The target is a fimbrial-type adhesion domain-containing protein from Pantoea latae. Its site is a long groove between two β-strands, with a largely hydrophobic floor and polar rims.

Target sequence: MKMKMTKTGARLSAICLAVASLMSVSHATFAADDSATINVTATVKDNTCTPGWDTNGTTVDLGNLNGAHLTAKGAEVGKKSFTLALKECGKGAKTVKVTAAGTADSSDADGFAVDSGDGAATGVDVYLYATGSDGKEVALKPDGSNSVEESIAQGDSTLNFAASVKQSSDTAITTGSINSNVTLNMDYE

The starting design, a 66-residue minibinder: QKKTYRIAINAEILFFPYLLAQAQGGGASEEAMREMRRAMREAAQRRKQRRQEQQQQMQQMQRRQQ

Co-folded model of the target and the binder:
């Protein structure tokens, strides 16, 4: 029985060389794909800013206001402009969308409620305004249903706001202190 | 990316009938003018005290977070 001509040991050496070549092809393909994919997907967004004010809180003081002109719902007093500085804006900084959040007045959903208690004024609320890049001033609502877009640039930028006091209903106001807390939401794009 | 910040808005509401009358050339007495200036100073002092108290509360919160 000499029909098992499987003694091709020299030919097996040729097959081993072919297998080694296939392993080399697999190794090259593996290394190239992993490196390229990782580099393309690791992008850091640099479009945010650092506040130029105390992040624990800032205070806007409207001062002493004369209530004599608060004689009907929507009467306004003490409108005062202020700015918030944005510092260290990244290279990708282009716009910020500003919304407000807070407790609405019970008689005027567009105004921010003022703190109650002994010595507090009654029948009034606070309005917060922002001026967008289009130059239009908008009263920001306590429920966040509207927004203002402002242009920002790398480095420092300034956001333009105003606040005022309005009579919240046709009920007569009382004199006293006004304190209101507003949350600003800034969405960088 | 979204970030949030807090703003406190403070004011005092008063009635200034004598100051308005004086500015328009009305005959407010010197005593009435002194009383109105005192009331305005006291309201300003109350606002200053509230700001100082708010700042102290913020500093205390910072120390607790350390």
């Amino acid at each position: 029985m000499k029909m098992k001509m499987t003694k091709t040991g020299a030919r097996l050496s040729a097959i081993c060389l072919a297998v080694a070549s296939l392993m080399s092809v697999s190794h090259a393909t593996f290394a190239a794909d992993d490196s390229a994919t990782i580099n393309v997907t690791a992008t850091v967004k640099d479009n945010t800013c650092t506040p130029g004010w105390d992040t624990n809180g800032t205070t806007v003081d409207l001062g002493n206001l004369n209530g004599a002109h608060l004689t009907a719902k929507g009467a306004e007093v003490g409108k005062k402009s202020f700015t918030l500085a944005l510092k260290e804006c990244g290279k990708g900084a282009k716009t910020v969308k500003v919304t407000a959040a807070g407790t609405a007045d019970s008689s005027d959903a567009d105004g921010f409620a003022v703190d109650s208690g002994d010595g507090a004024a009654t029948g009034v609320d606070v309005y917060l305004y922002a001026t967008g890049s289009d130059g239009k001033e908008v009263a920001l609502k306590p429920d966040g249903s509207n927004s203002v877009e402002e242009s920002i640039a790398q480095g420092d930028s300034t956001l333009n706001f105003a606040a005022s006091v309005k009579q919240s209903s046709d009920t007569a106001i009382t004199t006293g202190s006004i304190n209101s807390n507003v949350t600003l939401n800034m969405d960088y794009e | 990316q979204k970030k949030t910040y807090r703003i406190a808005i403070n004011a005092e509401i008063l009635f200034f009938p004598y100051l308005l009358a004086q500015a328009q050339g009305g005959g407010a007495s010197e005593e009435a003018m002194r009383e109105m200036r005192r009331a305005m100073r006291e309201a300003a002092q109350r606002r200053k005290q509230r700001r100082q108290e708010q700042q102290q509360q913020m500093q205390q919160m910072q120390r607790r977070q350390q």

All structures and binding effects described here are inferred by computation, not observed in experiments.

The binder lays its N-terminal strand in the groove, hydrogen-bonding to the target backbone on both sides. Its Tyr5, Ile7, Ile9, Ala11 and Ile13 face the floor, while its second helix runs along the outside. Each step is compared with the baseline, the best design so far. Changed residues are always the binder's, and the partners they touch are the target's.

The first step changes asparagine 10 to tyrosine and arginine 47 to asparagine. Asn10 pairs with the backbone of target Val60 and Leu62, while Arg47, on the helix, forms a salt bridge with Asp61 and a hydrogen bond to Asn64. The design ranks lower, and it cannot be placed reliably on the target. Losing the salt bridge is a plausible cause, but so is the bulky ring.

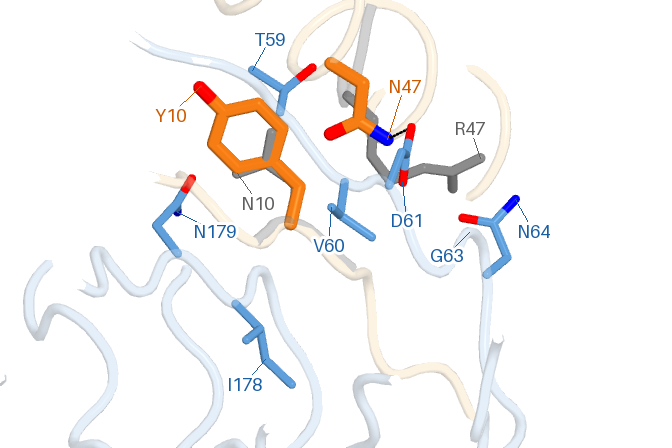
Asparagine 10 to tyrosine and arginine 47 to asparagine near target Val60, Asp61 and Asn64, with old side chains gray, new ones orange and target residues blue. Throughout, dashed lines are the polar contacts of just the one model drawn; the text counts only contacts that most of the models share.

Next come lysine 2 to phenylalanine and isoleucine 13 to leucine, at opposite ends of the strand. Lys2 lies against target Asp187, and Ile13 against Leu65, Thr175 and Ile178. Predicted binding is stronger, and this becomes the baseline. Phe2 still meets Asp187, whereas Leu13 also reaches Leu70, Ala121 and Ile173. Branching farther from the backbone may suit this hydrophobic pocket, though neither change is tested alone.

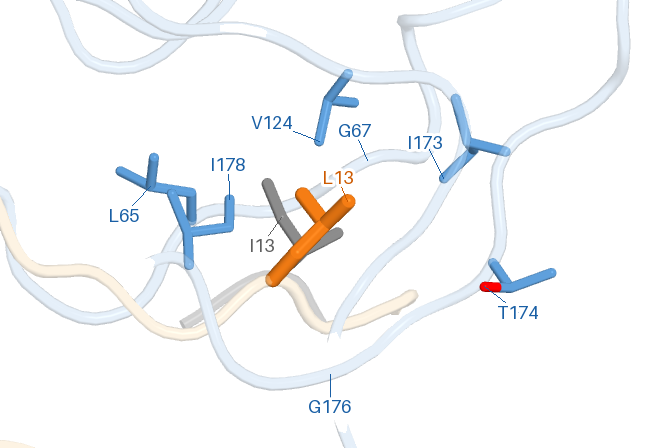
Isoleucine 13 to leucine among target Leu65, Val124, Ile173 and Ile178.

Step three changes alanine 11 to methionine, where a methyl group rests on target Leu65 and Ile178. Predicted affinity falls. No dependable bound arrangement emerges, which suggests that the groove has little spare room here.

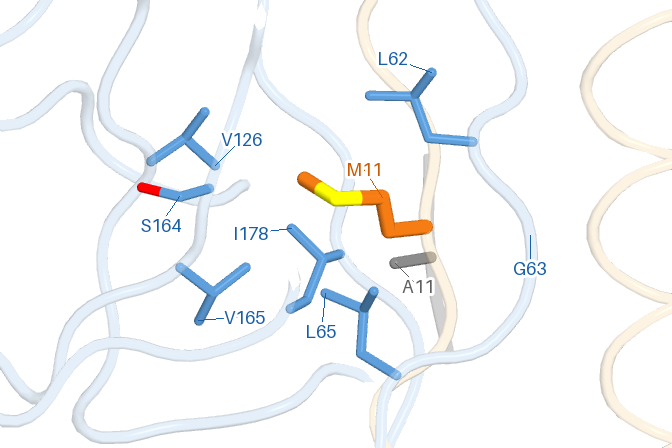
Alanine 11 to methionine beside target Leu62, Leu65, Val165 and Ile178.

One position along, the change is glutamate 12 to arginine. Glu12 pairs with the backbone of target Gly63 and Leu65 and leans on Ser177. This is predicted to be damaging. The complex is too uncertain to show why, and either the reversed charge or the extra length could be responsible.

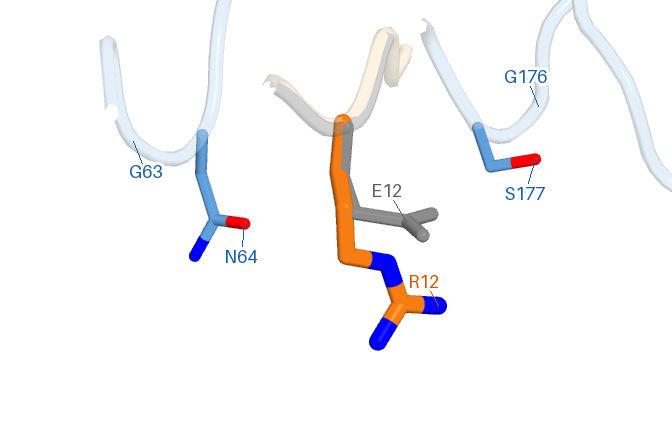
Glutamate 12 to arginine near target Gly63, Asn64 and Ser177.

Step five combines asparagine 10 to glycine, alanine 44 to leucine and glutamine 62 to serine. Asn10 provides strand pairing, while on the helix Ala44 grazes target Asn64 and Gln62 hydrogen-bonds to Thr55. Predicted binding is weaker, with no trustworthy placement of the binder. Glycine may loosen the strand, but the helix changes could also contribute.

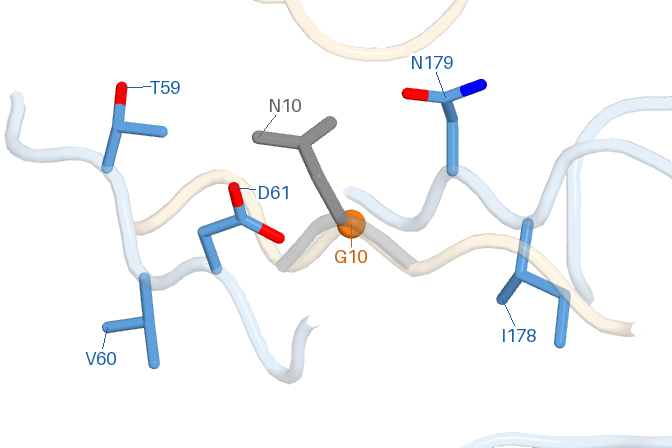
Asparagine 10 to glycine near target Thr59, Val60 and Asp61.

The following step changes asparagine 10 to methionine alone, at a residue whose steady contacts are backbone bonds to target Val60 and Leu62. Predicted affinity rises, and Met10 joins the baseline. It preserves those bonds and settles against Thr59 and Asp61. A flexible side chain that suits a β-strand probably covers this rim without disturbing the pairing.

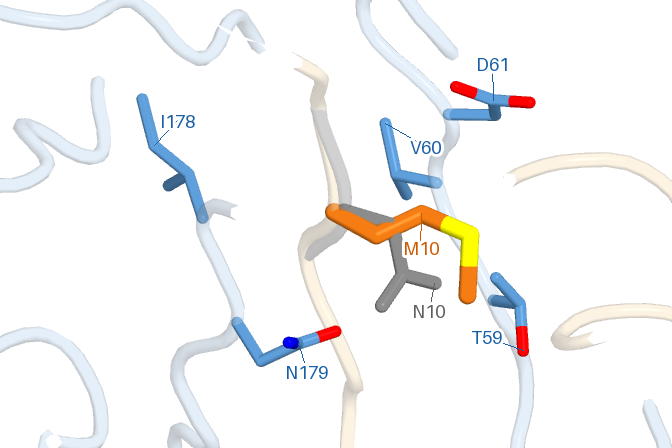
Asparagine 10 to methionine near target Thr59, Asp61 and Asn179.

Step seven changes phenylalanine 2 back to lysine, glutamine 54 to asparagine and glutamine 62 to asparagine. In the current baseline, Phe2 touches target Asn185, Gln54 hydrogen-bonds to Thr59 and Gln62 to Asp54. The design ranks higher, and all three changes are kept. Lys2 returns to Asp187, Asn54 bonds to Asn179 and Asn62 to Asn56, while binder Ile7 gains packing against Leu128 and Val182. The shorter amides may seat the helix better, and lysine complements the aspartate's charge, but their shares cannot be separated.

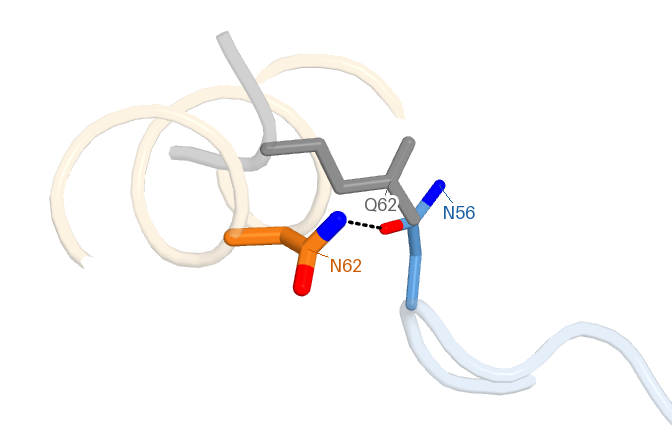
Glutamine 62 to asparagine beside target Asn56, with the old binder superimposed on the new pose.

Then comes arginine 50 to alanine, at a helix position lying against target Asn179. Predicted binding weakens. Ala50 hardly reaches Asn179, binder Asn54 loses its bond to that residue, and binder Ile7 gives up its new packing. The long arginine seems to support its neighbours even without a salt bridge.

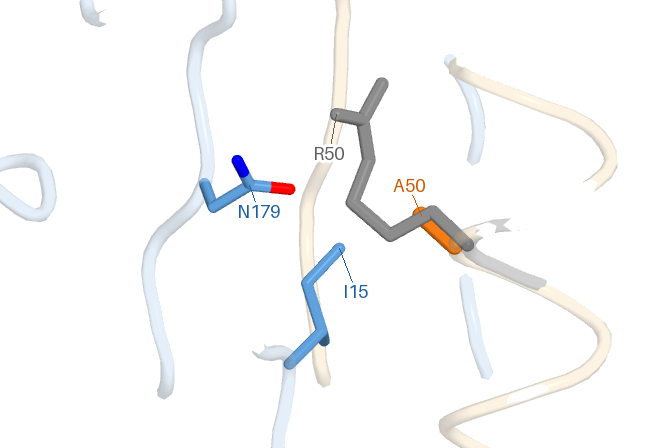
Arginine 50 to alanine beside target Asn179, with the old binder superimposed on the new pose.

Step nine changes leucine 13 to methionine, leucine 14 to arginine and methionine 40 to threonine. Leu13 fills the pocket around target Leu65 and Ile178, Leu14 rests on Asn64, and the Met40 backbone bonds to that same asparagine. Predicted affinity falls sharply. Met13 trades Ala121 and Val124 for Ile173, Arg14 retains the old contacts, and Thr40 loses the hydrogen bond. Farther off, binder Arg6 unpairs from Thr58, so the strand may sit less well, though no single change can be blamed.

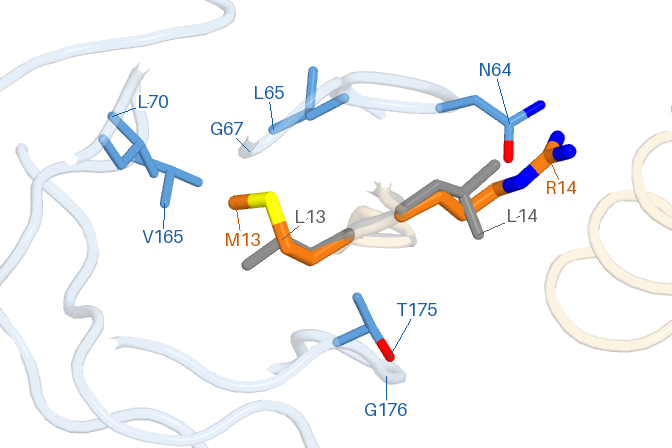
Leucine 13 to methionine and leucine 14 to arginine near target Asn64, Leu65, Leu70 and Thr175.

Toward the helix's C-terminus, step ten changes glutamine 57 to arginine and glutamine 59 to arginine. Gln57 has no consistent partner, and Gln59 touches target Asn56. The pair is predicted to be advantageous and enters the baseline. Arg57 hydrogen-bonds to Asn181, Arg59 stays on Asn56, and binder Gln55 gains a bond to the Gly57 backbone. Arginine's reach probably helps the helix engage both polar rims.

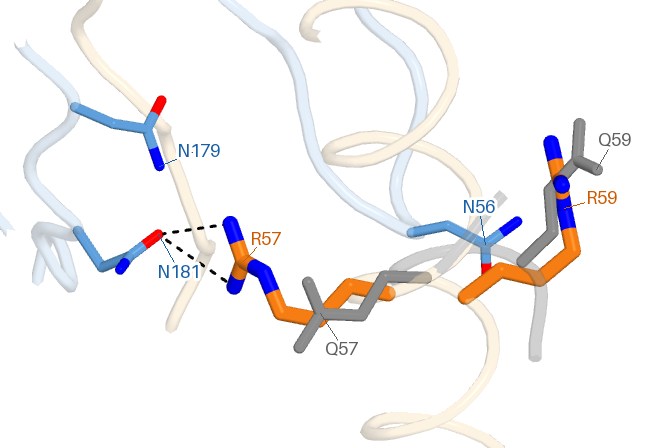
Glutamine 57 to arginine and glutamine 59 to arginine near target Asn56, Asn179 and Asn181.

Step eleven pairs glutamate 12 to aspartate with proline 17 to lysine. Glu12 leans on target Ser177, and Pro17, in the first helix, brushes Ala68. The design ranks far lower. Asp12 keeps its backbone bonds but loses Ser177, and Lys17 finds no lasting partner. Together with the earlier arginine, this hints that glutamate's particular length matters, although removing proline could also reshape the start of the helix.

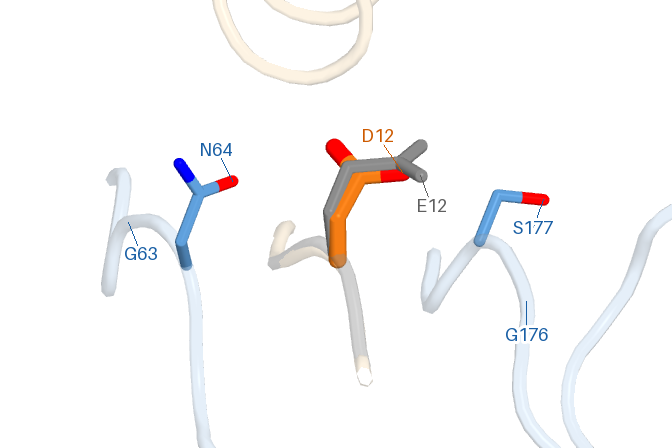
Glutamate 12 to aspartate near target Gly63, Asn64 and Ser177.

The next changes are tyrosine 5 to alanine and arginine 51 to serine. Tyr5 nestles among target Pro51, Trp53 and Met186, and Arg51 forms a salt bridge with Asp61. Predicted binding is weaker. Ala5 stays paired but packs only against Trp53, and Ser51 makes no steady contact. Both the vacated pocket and the missing charge pair are likely costs.

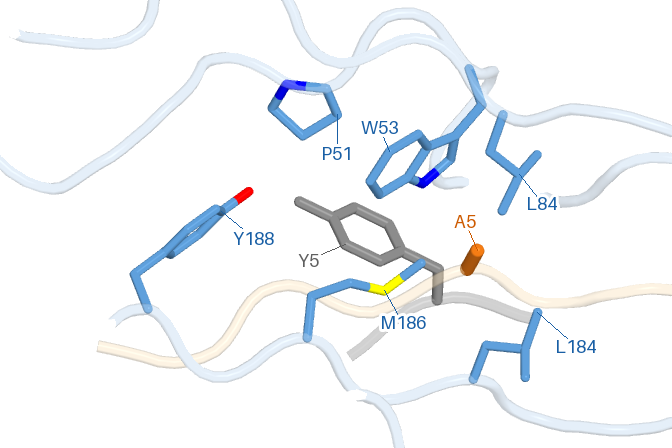
Tyrosine 5 to alanine among target Pro51, Trp53, Leu184 and Met186.

Step thirteen changes glutamine 1 to tryptophan, alanine 11 to phenylalanine and alanine 43 to glutamine. Gln1 touches target Thr48, Ala11 faces Leu65 and Ile178, and Ala43 skims Asn64. Predicted affinity falls steeply. Yet each new residue gains partners: Trp1 reaches Thr43 and Lys45, Phe11 meets Leu62, Ala163, Ser164 and Val165, and Gln43 bonds to Asn64. Meanwhile, binder Ile7 and Ile9 lose packing. Given the methionine result at position 11, the ring probably wedges the strand out of its best fit.

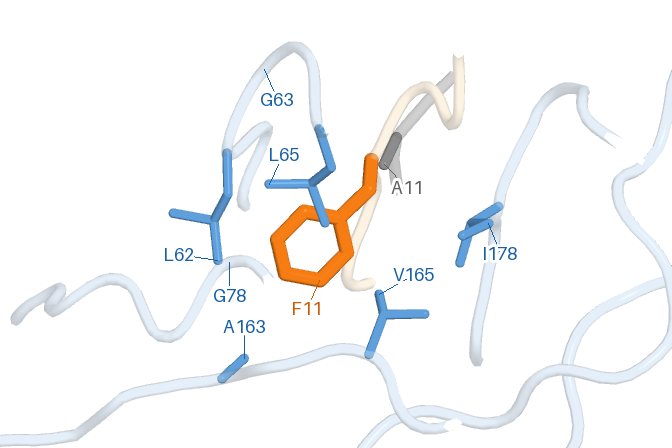
Alanine 11 to phenylalanine among target Leu62, Leu65, Ala163 and Val165.

In the loop after the strand, the changes are phenylalanine 15 to aspartate and phenylalanine 16 to leucine. Phe15 covers target Gly67 and Ala68, and Phe16 contacts Asn66. This design ranks lower. Leu16 preserves its predecessor's contacts, while Asp15 only grazes Asn66 and Thr175, making the lost ring at 15 the likelier cause.

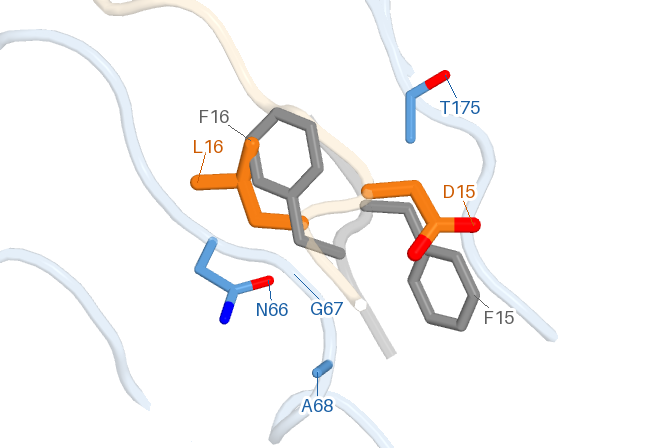
Phenylalanine 15 to aspartate and phenylalanine 16 to leucine near target Asn66, Gly67 and Ala68.

Step fifteen changes leucine 14 to glutamate and arginine 57 to glycine. Leu14 rests on target Asn64, and Arg57 bonds to Asn181. Predicted binding is much weaker. Both contacts disappear, though Glu14 keeps its backbone pairing. Glutamate may cover the rim poorly and glycine may destabilize the helix, but the effects are not separable.

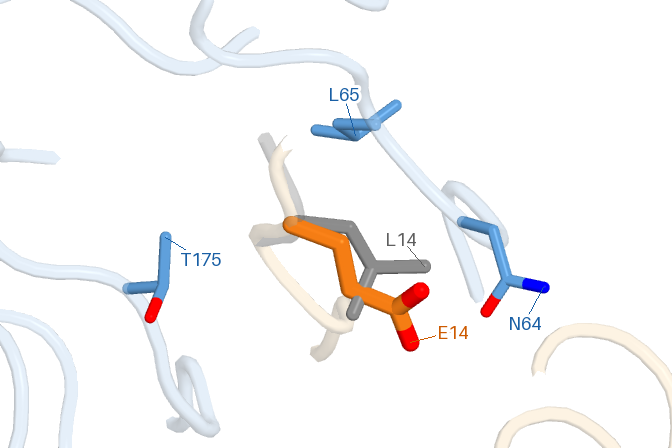
Leucine 14 to glutamate near target Asn64, Leu65 and Thr175.

The best design is the baseline from step ten, which ranks far higher than the start and has a confidently predicted interface. It differs from the start at Met10, Leu13, Asn54, Arg57, Arg59 and Asn62.

Final sequence: QKKTYRIAIMAELLFFPYLLAQAQGGGASEEAMREMRRAMREAAQRRKQRRQENQQRMRQMNRRQQ

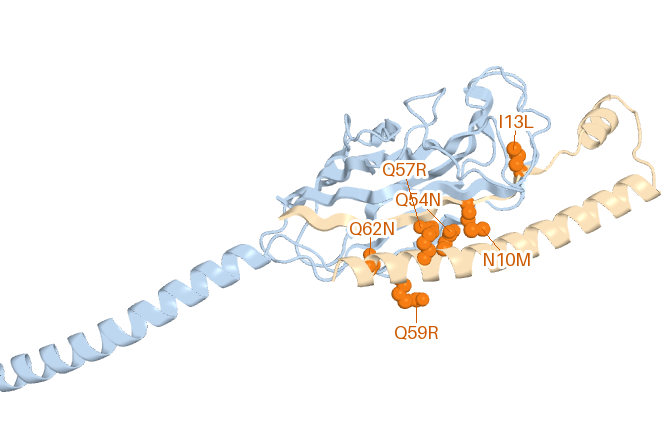
The final complex, with the target pale blue, the binder pale orange and side chains that differ from the start as orange spheres.

For this target, the predictions favor a strand paired along both edges of the groove, with binder Tyr5, Ile7, Ile9 and Leu13 filling hydrophobic pockets and a small alanine at 11. Along the rim, they favor methionine at 10 and glutamate at 12, and probably leucine at 14 and phenylalanine at 15. On the helix, they favor arginines at 47 and 51 against target Asp61, arginines at 50 and 57 against Asn179 and Asn181, and short amides at 54 and 62. Single changes support the preferences at 10, 11, 12 and 50, while the rest depend on combined changes or modelled contacts. The predictions argue against bulk at 11 and, less certainly, against charge at 14 or 15, glycine in the strand or helix, and trimming Tyr5 or the interface arginines.